Nanobody variants against a bacterial anti-sigma factor antagonist

Target, the anti-sigma factor antagonist: MATVNVEQTQQGVVLKIDGRFDFNLHGEFRDAYEGALRENEPAKFIIDMAGTEYMDSSALGMLLILRDRLGCNSNRQVIVNCNKDILEILQVSNFDKLFTIQ

Starting nanobody, numbered sequentially like the target: EVQLVESGGGVVQPGGSLRLSCVASRITSPLQFMAWYRQTPGNQRDWLATIFLGGGALYADSVKGRFTVSRDNAKNTVYLQMNSLRPEDTALYYCRDLLHGYWGQGTLVTVSS

In silico complex, binder last:
Amino acid sequence: MATVNVEQTQQGVVLKIDGRFDFNLHGEFRDAYEGALRENEPAKFIIDMAGTEYMDSSALGMLLILRDRLGCNSNRQVIVNCNKDILEILQVSNFDKLFTIQ
Amino acid sequence: EVQLVESGGGVVQPGGSLRLSCVASRITSPLQFMAWYRQTPGNQRDWLATIFLGGGALYADSVKGRFTVSRDNAKNTVYLQMNSLRPEDTALYYCRDLLHGYWGQGTLVTVSS
């Protein structure tokens, strides 16, 4: 079971992804960032993966869709708190060239 | 260098259907993430749909149920089937290699009364 939790902070909007980041989370993920964009124009989105256990190719696609929505500027998306397995997926997929990963 | 060419645009009556094609060339394997966007004058390009290599698809709420994306990997082609077209669907339609950032030149769809 997976969830997306939205938190507004001084540094931007945090999208906290808990559990499996896969195709089943698509609607919730899109609703989260579209809702935030309607309410404000946040300087950045922080994708917090501290609770993310699993990520697949559909999750990579969802991140690319958000990146295009924000204008393809890596400064507007930051991915944080990846475990070792998820960090490896991002690096092998060359997502470290498209996103700031901390 | 990947090259994307859209086709199938044209003029259609409200309620009608069109099928757009996007052919990818100069590739060694089928592209992982292919997407359709559209653009109306004075606006940003709007994401419509993404199709994964395995055939799964994601849709924007504005087109869900009316548009269907599909692919034929043997032909390196992605399709957008557009049904129940409305005047607000009038736009320049683009396909995109979402991972590598390549765009096609676009194909114009006009839905006129």
């Amino acid at each position: 079971m997976a969830t997306v939790n939205v938190e507004q902070t001084q540094q931007g909007v945090v999208l906290k992804i808990d559990g499996r980041f896969d195709f089943n989370l698509h609607g919730e993920f899109r609703d989260a960032y579209e809702g935030a964009l309607r309410e404000n124009e946040p300087a950045k989105f922080i994708i917090d993966m501290a609770g993310t256990e699993y990520m697949d190719s559909s999750a990579l696609g969802m991140l690319l869709i958000l990146r295009d929505r924000l204008g393809c500027n890596s400064n507007r998306q930051v991915i944080v708190n990846c475990n070792k397995d998820i960090l490896e997926i991002l690096q092998v997929s060359n997502f470290d060239k498209l996103f700031t990963i901390q | 260098e990947v090259q994307l060419v859209e086709s199938g645009g044209g003029v259609v009556q409200p309620g009608g259907s069109l099928r757009l094609s996007c052919v990818a060339s100069r590739i060694t394997s089928p592209l992982q993430f292919m997407a359709w966007y559209r653009q109306t004058p004075g606006n940003q390009r709007d994401w419509l749909a993404t199709i994964f290599l395995g055939g799964g698809a994601l849709y924007a709420d504005s087109v869900k149920g009316r548009f269907t994306v599909s692919r034929d990997n043997a032909k390196n082609t992605v399709y957008l089937q557009m049904n129940s077209l409305r005047p607000e669907d009038t736009a320049l339609y683009y396909c995109r290699d979402l991972l590598h950032g390549y765009w096609g030149q676009g194909t114009l769809v006009t839905v006129s009364s």

All structures and binding changes here are computed predictions for each variant, not measurements.

1. In the starting binder, Phe33 of CDR1 rests on target Ser57, Leu60, Gly61 and Leu64, while Gly55 and Gly56 of CDR2 make no lasting contact. Do p.Phe33Trp, p.Gly55Asp and p.Gly56Lys together make a better or a worse binder? A better one, by prediction. Trp33 keeps the old contacts, reaches target Phe95 and hydrogen-bonds to the Ser57 backbone. Lys56 meets target Phe23, Asp55 stays free, and binder Thr50, Phe52 and Arg96 gain packing. The broader interface probably helps, though no single swap can be credited. This variant becomes the parent, the best design so far and the base for further swaps.

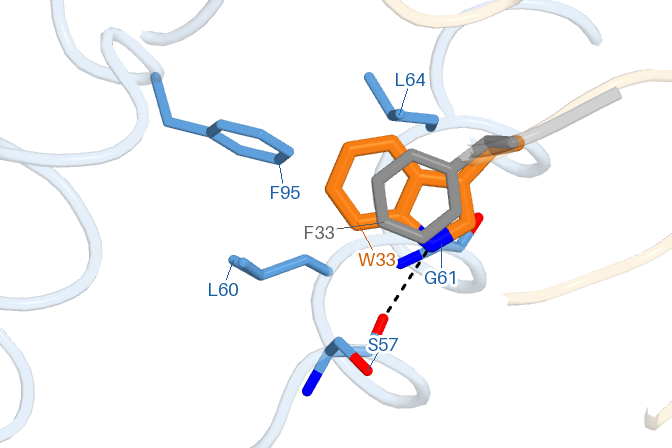
The p.Phe33Trp swap, with the old side chain gray, the new one orange, and target Ser57, Leu60, Gly61, Leu64 and Phe95 blue. In every panel, a dashed line is a polar contact in that particular model; only those that persist from model to model count as bonds in the text.

2. Binder Leu58 in CDR2 lies against target Phe23 and His26. Is binding enhanced by p.Leu58Met? Yes, it is predicted to be. Met58 gives up Phe23, keeps His26 and adds Arg30 and Ile65. Its longer, flexible, nonpolar chain seems better able to span these helical residues. This variant is the new parent.

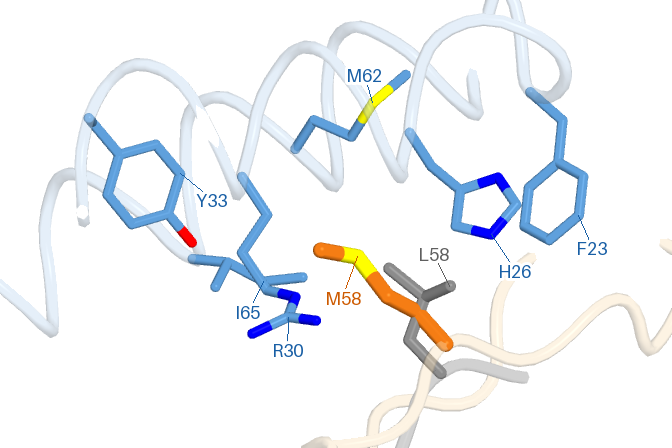
The p.Leu58Met swap among target Phe23, His26, Arg30 and Ile65.

3. Binder Leu99 in CDR3 sits on target Leu64 and Phe95. Does binding survive p.Leu99Val intact? No, it weakens sharply in the prediction. Val99 only grazes target Leu64 and Leu98, and loses Phe95. One carbon shorter, valine probably cannot reach far enough into this hydrophobic patch. Leu99 stays.

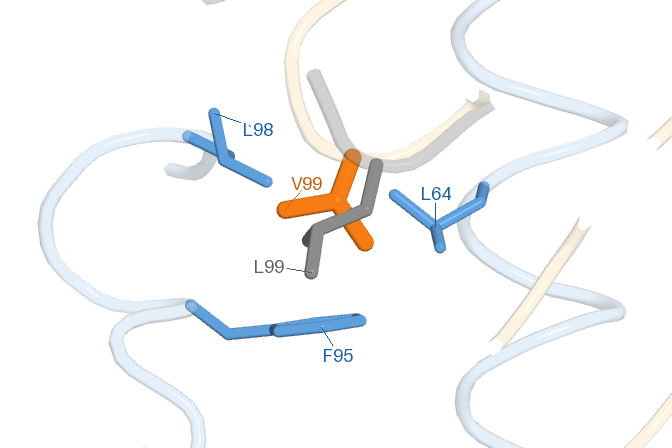
The p.Leu99Val swap beside target Leu64, Phe95 and Leu98.

4. Binder Leu53 in CDR2 only brushes target Ser57. Does p.Leu53Ala make the nanobody bind better? No, modelled binding stays about the same. Ala53 makes the same faint contact, suggesting that the rest of the leucine adds little. The parent is unchanged.

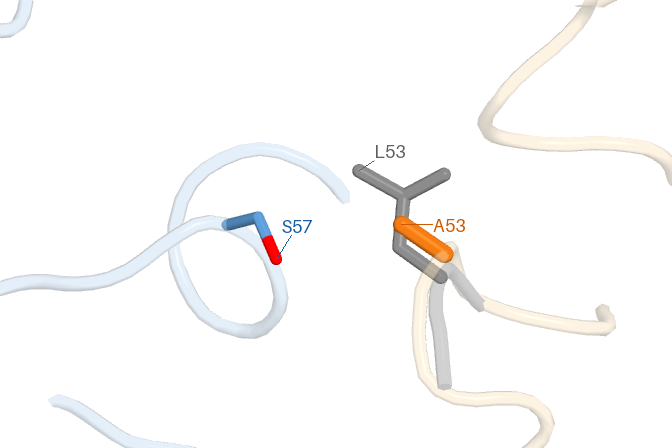
The p.Leu53Ala swap near target Ser57.

5. Binder Met58 spans target His26, Arg30 and Ile65. Is p.Met58Gln likely to strengthen binding? No, it is expected to weaken it. Gln58 stays on His26 and hydrogen-bonds to its backbone, but leaves Arg30 and Ile65, and binder Phe52 loses Ile65 too. The new polar bond apparently does not repay the lost nonpolar packing, so Met58 is kept.

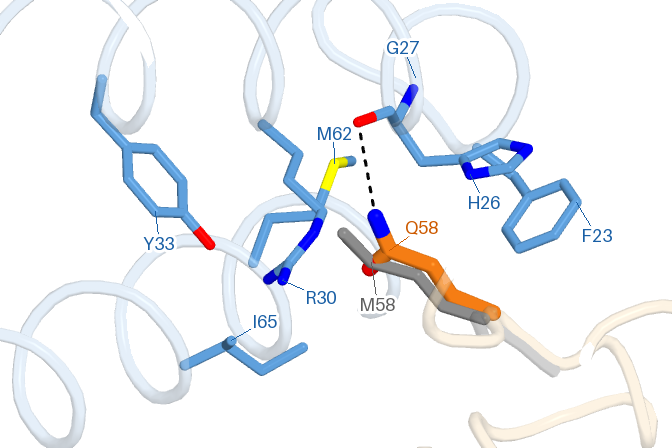
The p.Met58Gln swap among target His26, Arg30 and Ile65.

6. In CDR2, binder Phe52 covers target Phe23, Ser58, Gly61, Met62 and Ile65, while Lys56 leans on Phe23 and Ala57 skims it. Do p.Phe52Leu, p.Lys56Gly and p.Ala57Pro give a better or a worse binder? A much worse one is predicted, with no reliable placement on the target. Shrinking two contact residues while proline constrains the backbone could undo the loop's fit, but the effects cannot be separated. All three are dropped.

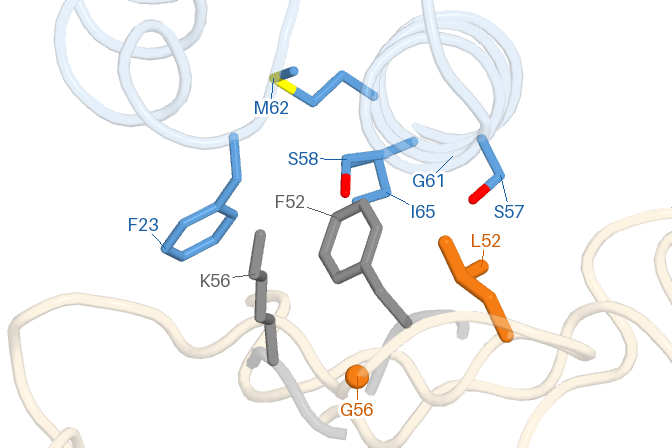
The p.Phe52Leu and p.Lys56Gly swaps with target Phe23, Ser58, Gly61, Met62 and Ile65.

7. Beside that broad Phe52 contact, binder Leu53 and Ala57 lightly touch target Ser57 and Phe23, respectively. Is binding enhanced by p.Phe52Tyr, p.Leu53Phe and p.Ala57Val? No, predicted binding is greatly diminished, and no trustworthy complex emerges. Each swap adds bulk, so crowding is plausible, though which one matters is unknown. The parent stands.

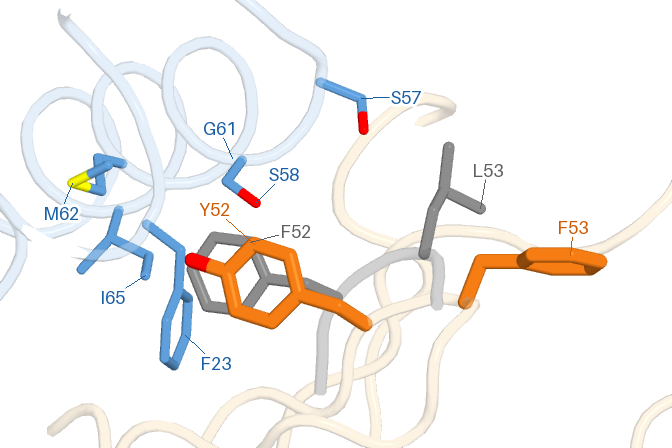
The p.Phe52Tyr and p.Leu53Phe swaps with target Phe23, Ser57, Ser58, Gly61, Met62 and Ile65.

8. Binder Lys56 lies against the ring of target Phe23. Does binding survive p.Lys56Ile intact? No, computed binding weakens. Ile56 still meets Phe23, so the contacts do not explain the loss. Perhaps the loop prefers lysine's flexibility or charge to a stiff, branched side chain. Lys56 remains.

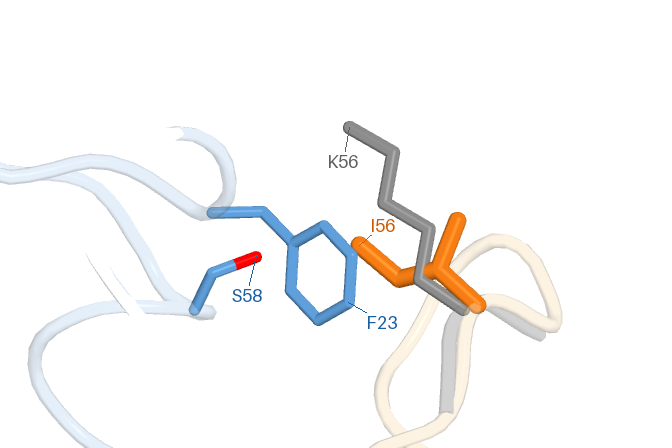
The p.Lys56Ile swap beside target Phe23 and Ser58.

9. Does p.Lys56Trp, which puts an aromatic ring where the binder's lysine meets target Phe23, improve binding? No, the variant is predicted to bind far worse and cannot be positioned with confidence. Aromatic rings often pack well together, but a large, rigid one may not fit here. The swap is discarded.

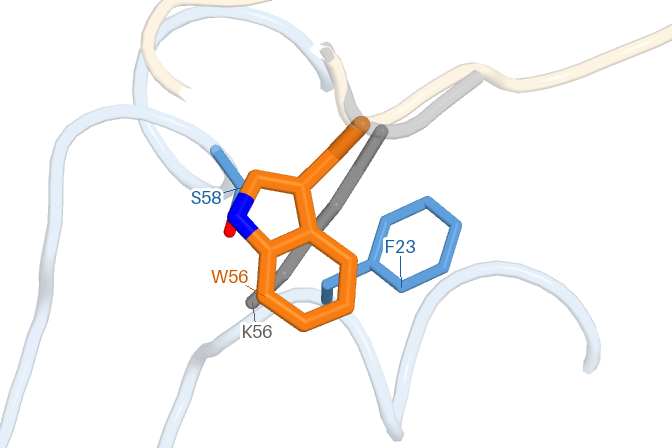
The p.Lys56Trp swap beside target Phe23 and Ser58.

10. Binder Ala57 makes only glancing contact with target Phe23. Is p.Ala57Gly likely to strengthen binding? No, it is predicted to be neutral. Gly57 still skims Phe23, so the methyl group appears dispensable. The parent keeps its alanine.

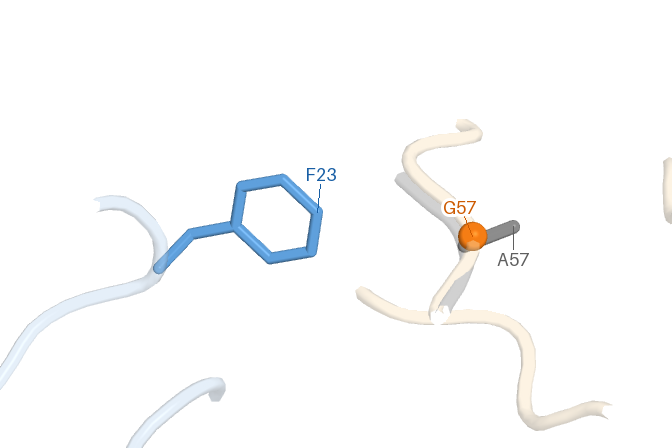
The p.Ala57Gly swap near target Phe23.

11. Binder Trp33 covers target Ser57, Leu60, Gly61, Leu64 and Phe95, with a hydrogen bond to the Ser57 backbone. Does reverting it with p.Trp33Phe give a better or a worse binder? A worse one, as modelled. Phe33 holds only Gly61 and Leu64, although binder Leu98 picks up target Asp68. This lone reversal supports tryptophan's own contribution, probably through its wider ring and its NH donor, which phenylalanine lacks. Trp33 is retained.

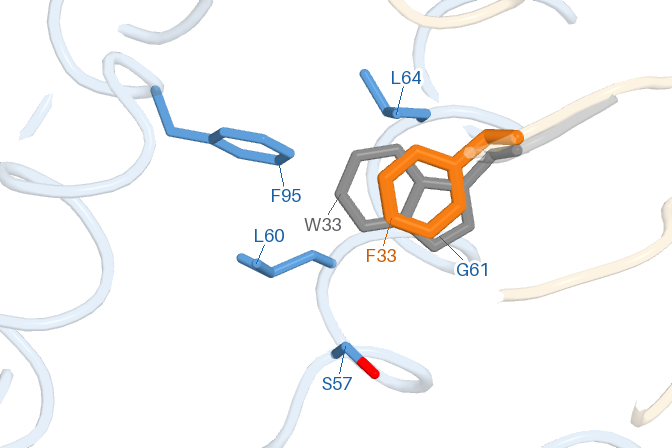
The p.Trp33Phe swap with target Ser57, Leu60, Gly61, Leu64 and Phe95.

12. Binder Trp33 and Leu99 share target Leu64 and Phe95, while Phe52 covers the surface around target Gly61 and Met62. Is binding enhanced by p.Trp33Leu, p.Phe52Tyr and p.Leu99Lys? No, it falls steeply in the prediction, leaving no dependable binding arrangement. Removing a large ring and bringing a hydroxyl and a charge to mostly nonpolar surfaces could each hurt. None is carried forward.

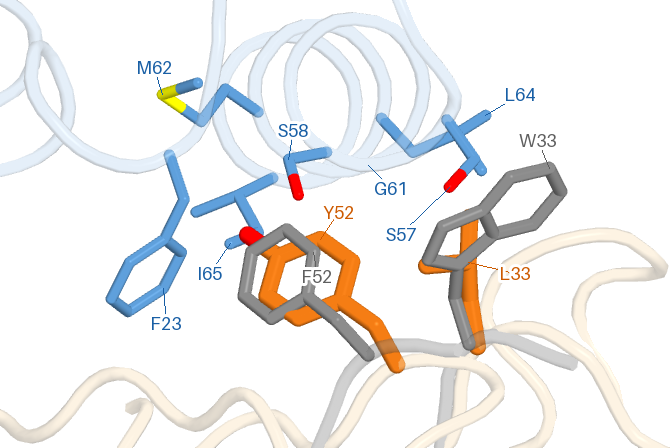
The p.Phe52Tyr and p.Trp33Leu swaps, laid onto the parent's pose, with target Phe23, Ser57, Gly61, Met62 and Leu64.

13. Binder Phe52 touches target Phe23, Ser58, Gly61, Met62 and Ile65. Does binding survive p.Phe52Leu alone intact? No, it is predicted to weaken. Leu52 keeps just Phe23 and Gly61, while binder Leu98 gains target Asp68. Glycine leaves room on a helix surface, and a flat ring probably fills the space over Gly61 better than leucine does. Phe52 stays.

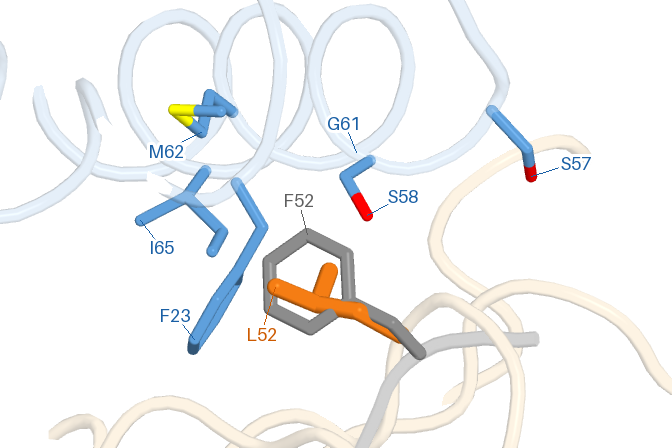
The p.Phe52Leu swap with target Phe23, Ser58, Gly61, Met62 and Ile65.

14. Binder Leu53 and Ala57 sit at the fringe, by target Ser57 and Phe23, and binder Leu98 in CDR3 rests on target Leu64. Do p.Leu53Asp, p.Ala57Met and p.Leu98Phe improve binding? No, modelled binding is much worse, with no credible docked structure. The added charge or either larger side chain might be responsible. The parent is kept.

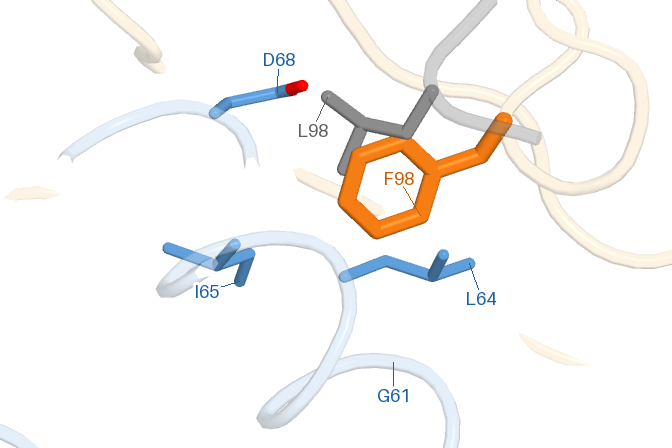
The p.Leu98Phe swap beside target Gly61, Leu64, Ile65 and Asp68.

15. Binder Tyr59 in CDR2 just reaches target Arg30. Is p.Tyr59Arg likely to strengthen binding? No, the expected effect is neutral. Arg59 makes no persistent contact, and the tyrosine's slight touch was presumably worth little. The swap is not adopted.

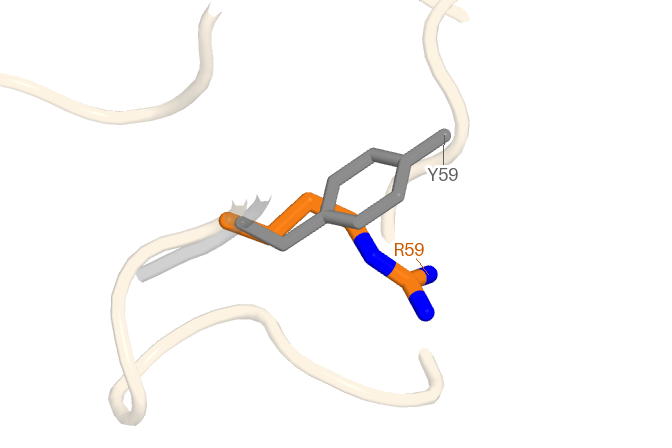
The p.Tyr59Arg swap, with no target residue close enough to be drawn.

16. Binder Arg96 in CDR3 lies against target Asp68 and forms a salt bridge with it. Does p.Arg96Phe make a better or a worse binder? A far worse one, by prediction, and its position on the target becomes uncertain. Phenylalanine can neither balance the aspartate's charge nor hydrogen-bond to it, which likely removes an anchor. Arg96 remains.

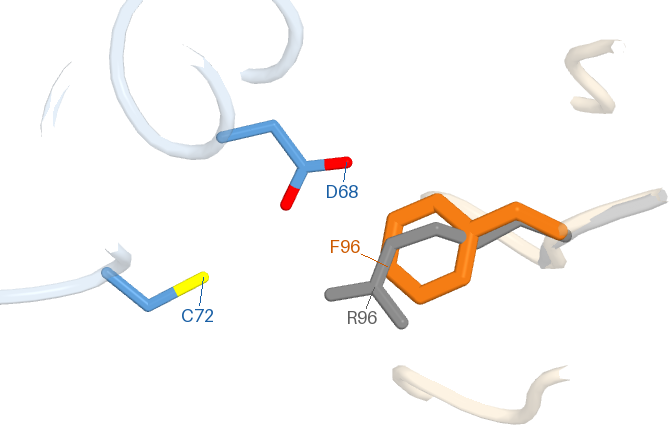
The p.Arg96Phe swap, laid onto the parent's pose, with target Asp68 and Cys72.

17. Binder Trp33 and Phe52 both meet target Gly61, and Met58 spans target His26, Arg30 and Ile65. Is binding enhanced by p.Trp33Tyr, p.Phe52Leu and p.Met58Glu? No, computed binding is severely diminished, and no convincing complex forms. The swap at 52 was already unfavorable alone. A smaller ring at 33 and a charge at 58 may compound that loss, but neither is tested alone. The parent stands.

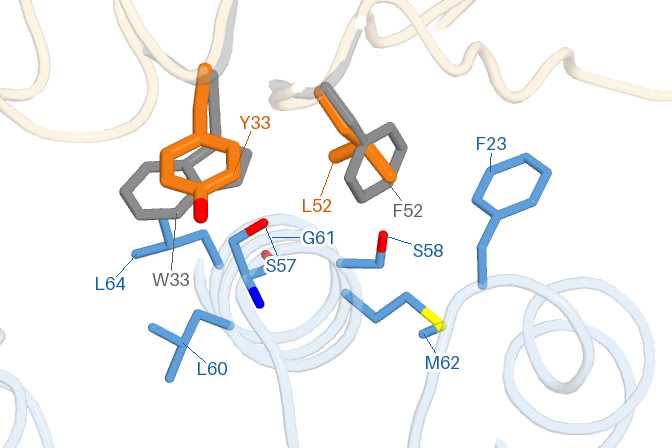
The p.Trp33Tyr and p.Phe52Leu swaps, laid onto the parent's pose, with target Phe23, Ser57, Leu60, Gly61, Met62 and Leu64.

18. Does binding survive p.Lys56Val intact, given that the binder's lysine rests on target Phe23? No, a large drop is predicted, without a reliable pose. Valine, isoleucine and tryptophan all fall short of lysine, suggesting that hydrophobicity is not enough and that a slender, flexible or charged side chain suits this spot. Lys56 is kept.

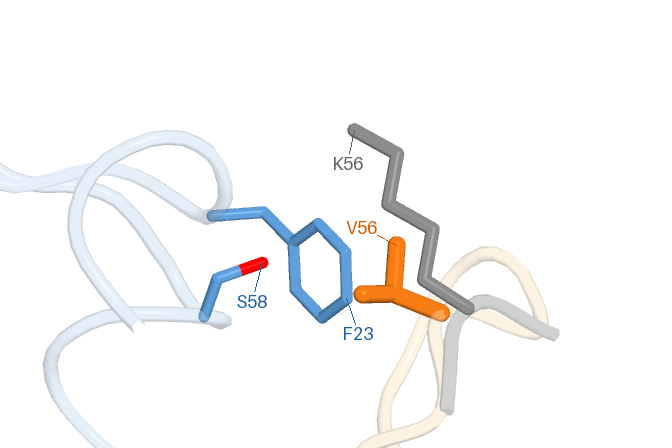
The p.Lys56Val swap, laid onto the parent's pose, with target Phe23 and Ser58.

19. Binder Gly54 in CDR2 has no lasting contact with the target. Does p.Gly54Glu make the nanobody bind better? Yes, predicted binding goes up. Glu54 makes no stable contact either, so direct interactions do not explain the gain. A change in the loop's flexibility or charge is one possibility. This variant becomes the parent.

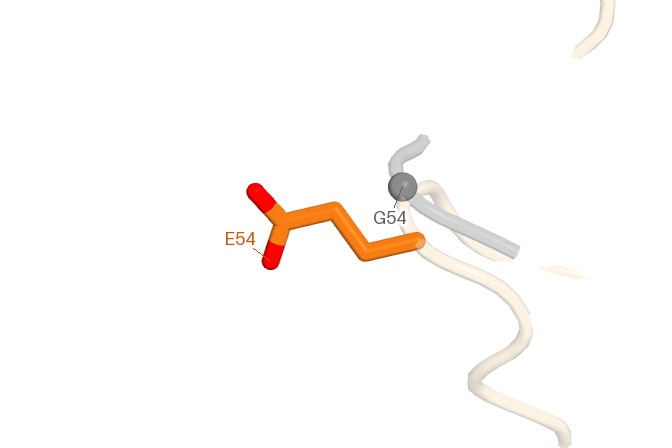
The p.Gly54Glu swap, with no target residue close enough to be drawn.

The best design overall carries p.Phe33Trp, p.Gly54Glu, p.Gly55Asp, p.Gly56Lys and p.Leu58Met. It is predicted to bind far better than the starting nanobody, although confidence in its modelled interface is only moderate.

Final nanobody: EVQLVESGGGVVQPGGSLRLSCVASRITSPLQWMAWYRQTPGNQRDWLATIFLEDKAMYADSVKGRFTVSRDNAKNTVYLQMNSLRPEDTALYYCRDLLHGYWGQGTLVTVSS

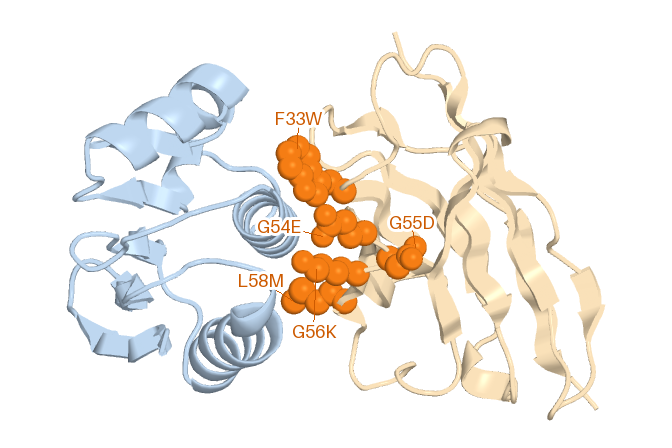
The whole final complex, with the target pale blue, the binder pale orange, and side chains that differ from the start as orange spheres.

The predictions favor a binder that covers the target's helical face from Ser57 to Asp68 with mostly nonpolar side chains. Two aromatic rings meet over target Gly61: binder Trp33, which also bonds to the target Ser57 backbone, and binder Phe52. Binder Leu99 supplies the reach to target Leu64 and Phe95, and Met58 a flexible nonpolar link across target His26, Arg30 and Ile65. Lysine is preferred at binder position 56, against target Phe23, and arginine at 96, paired with target Asp68.

Binder Tyr37 also hydrogen-bonds to Asp68, and binder Trp47, Thr50 and Leu98 add packing around target Ile65, though none is varied alone. Glu54 is favored for unclear reasons, and the value of Asp55 is unresolved. Alanine at binder position 53, glycine at 57 and arginine at 59 each make little difference.

The predictions argue against smaller side chains at binder positions 33, 52 and 99, a polar glutamine at 58, branched or bulky hydrophobic residues at 56, and giving up the salt bridge at 96.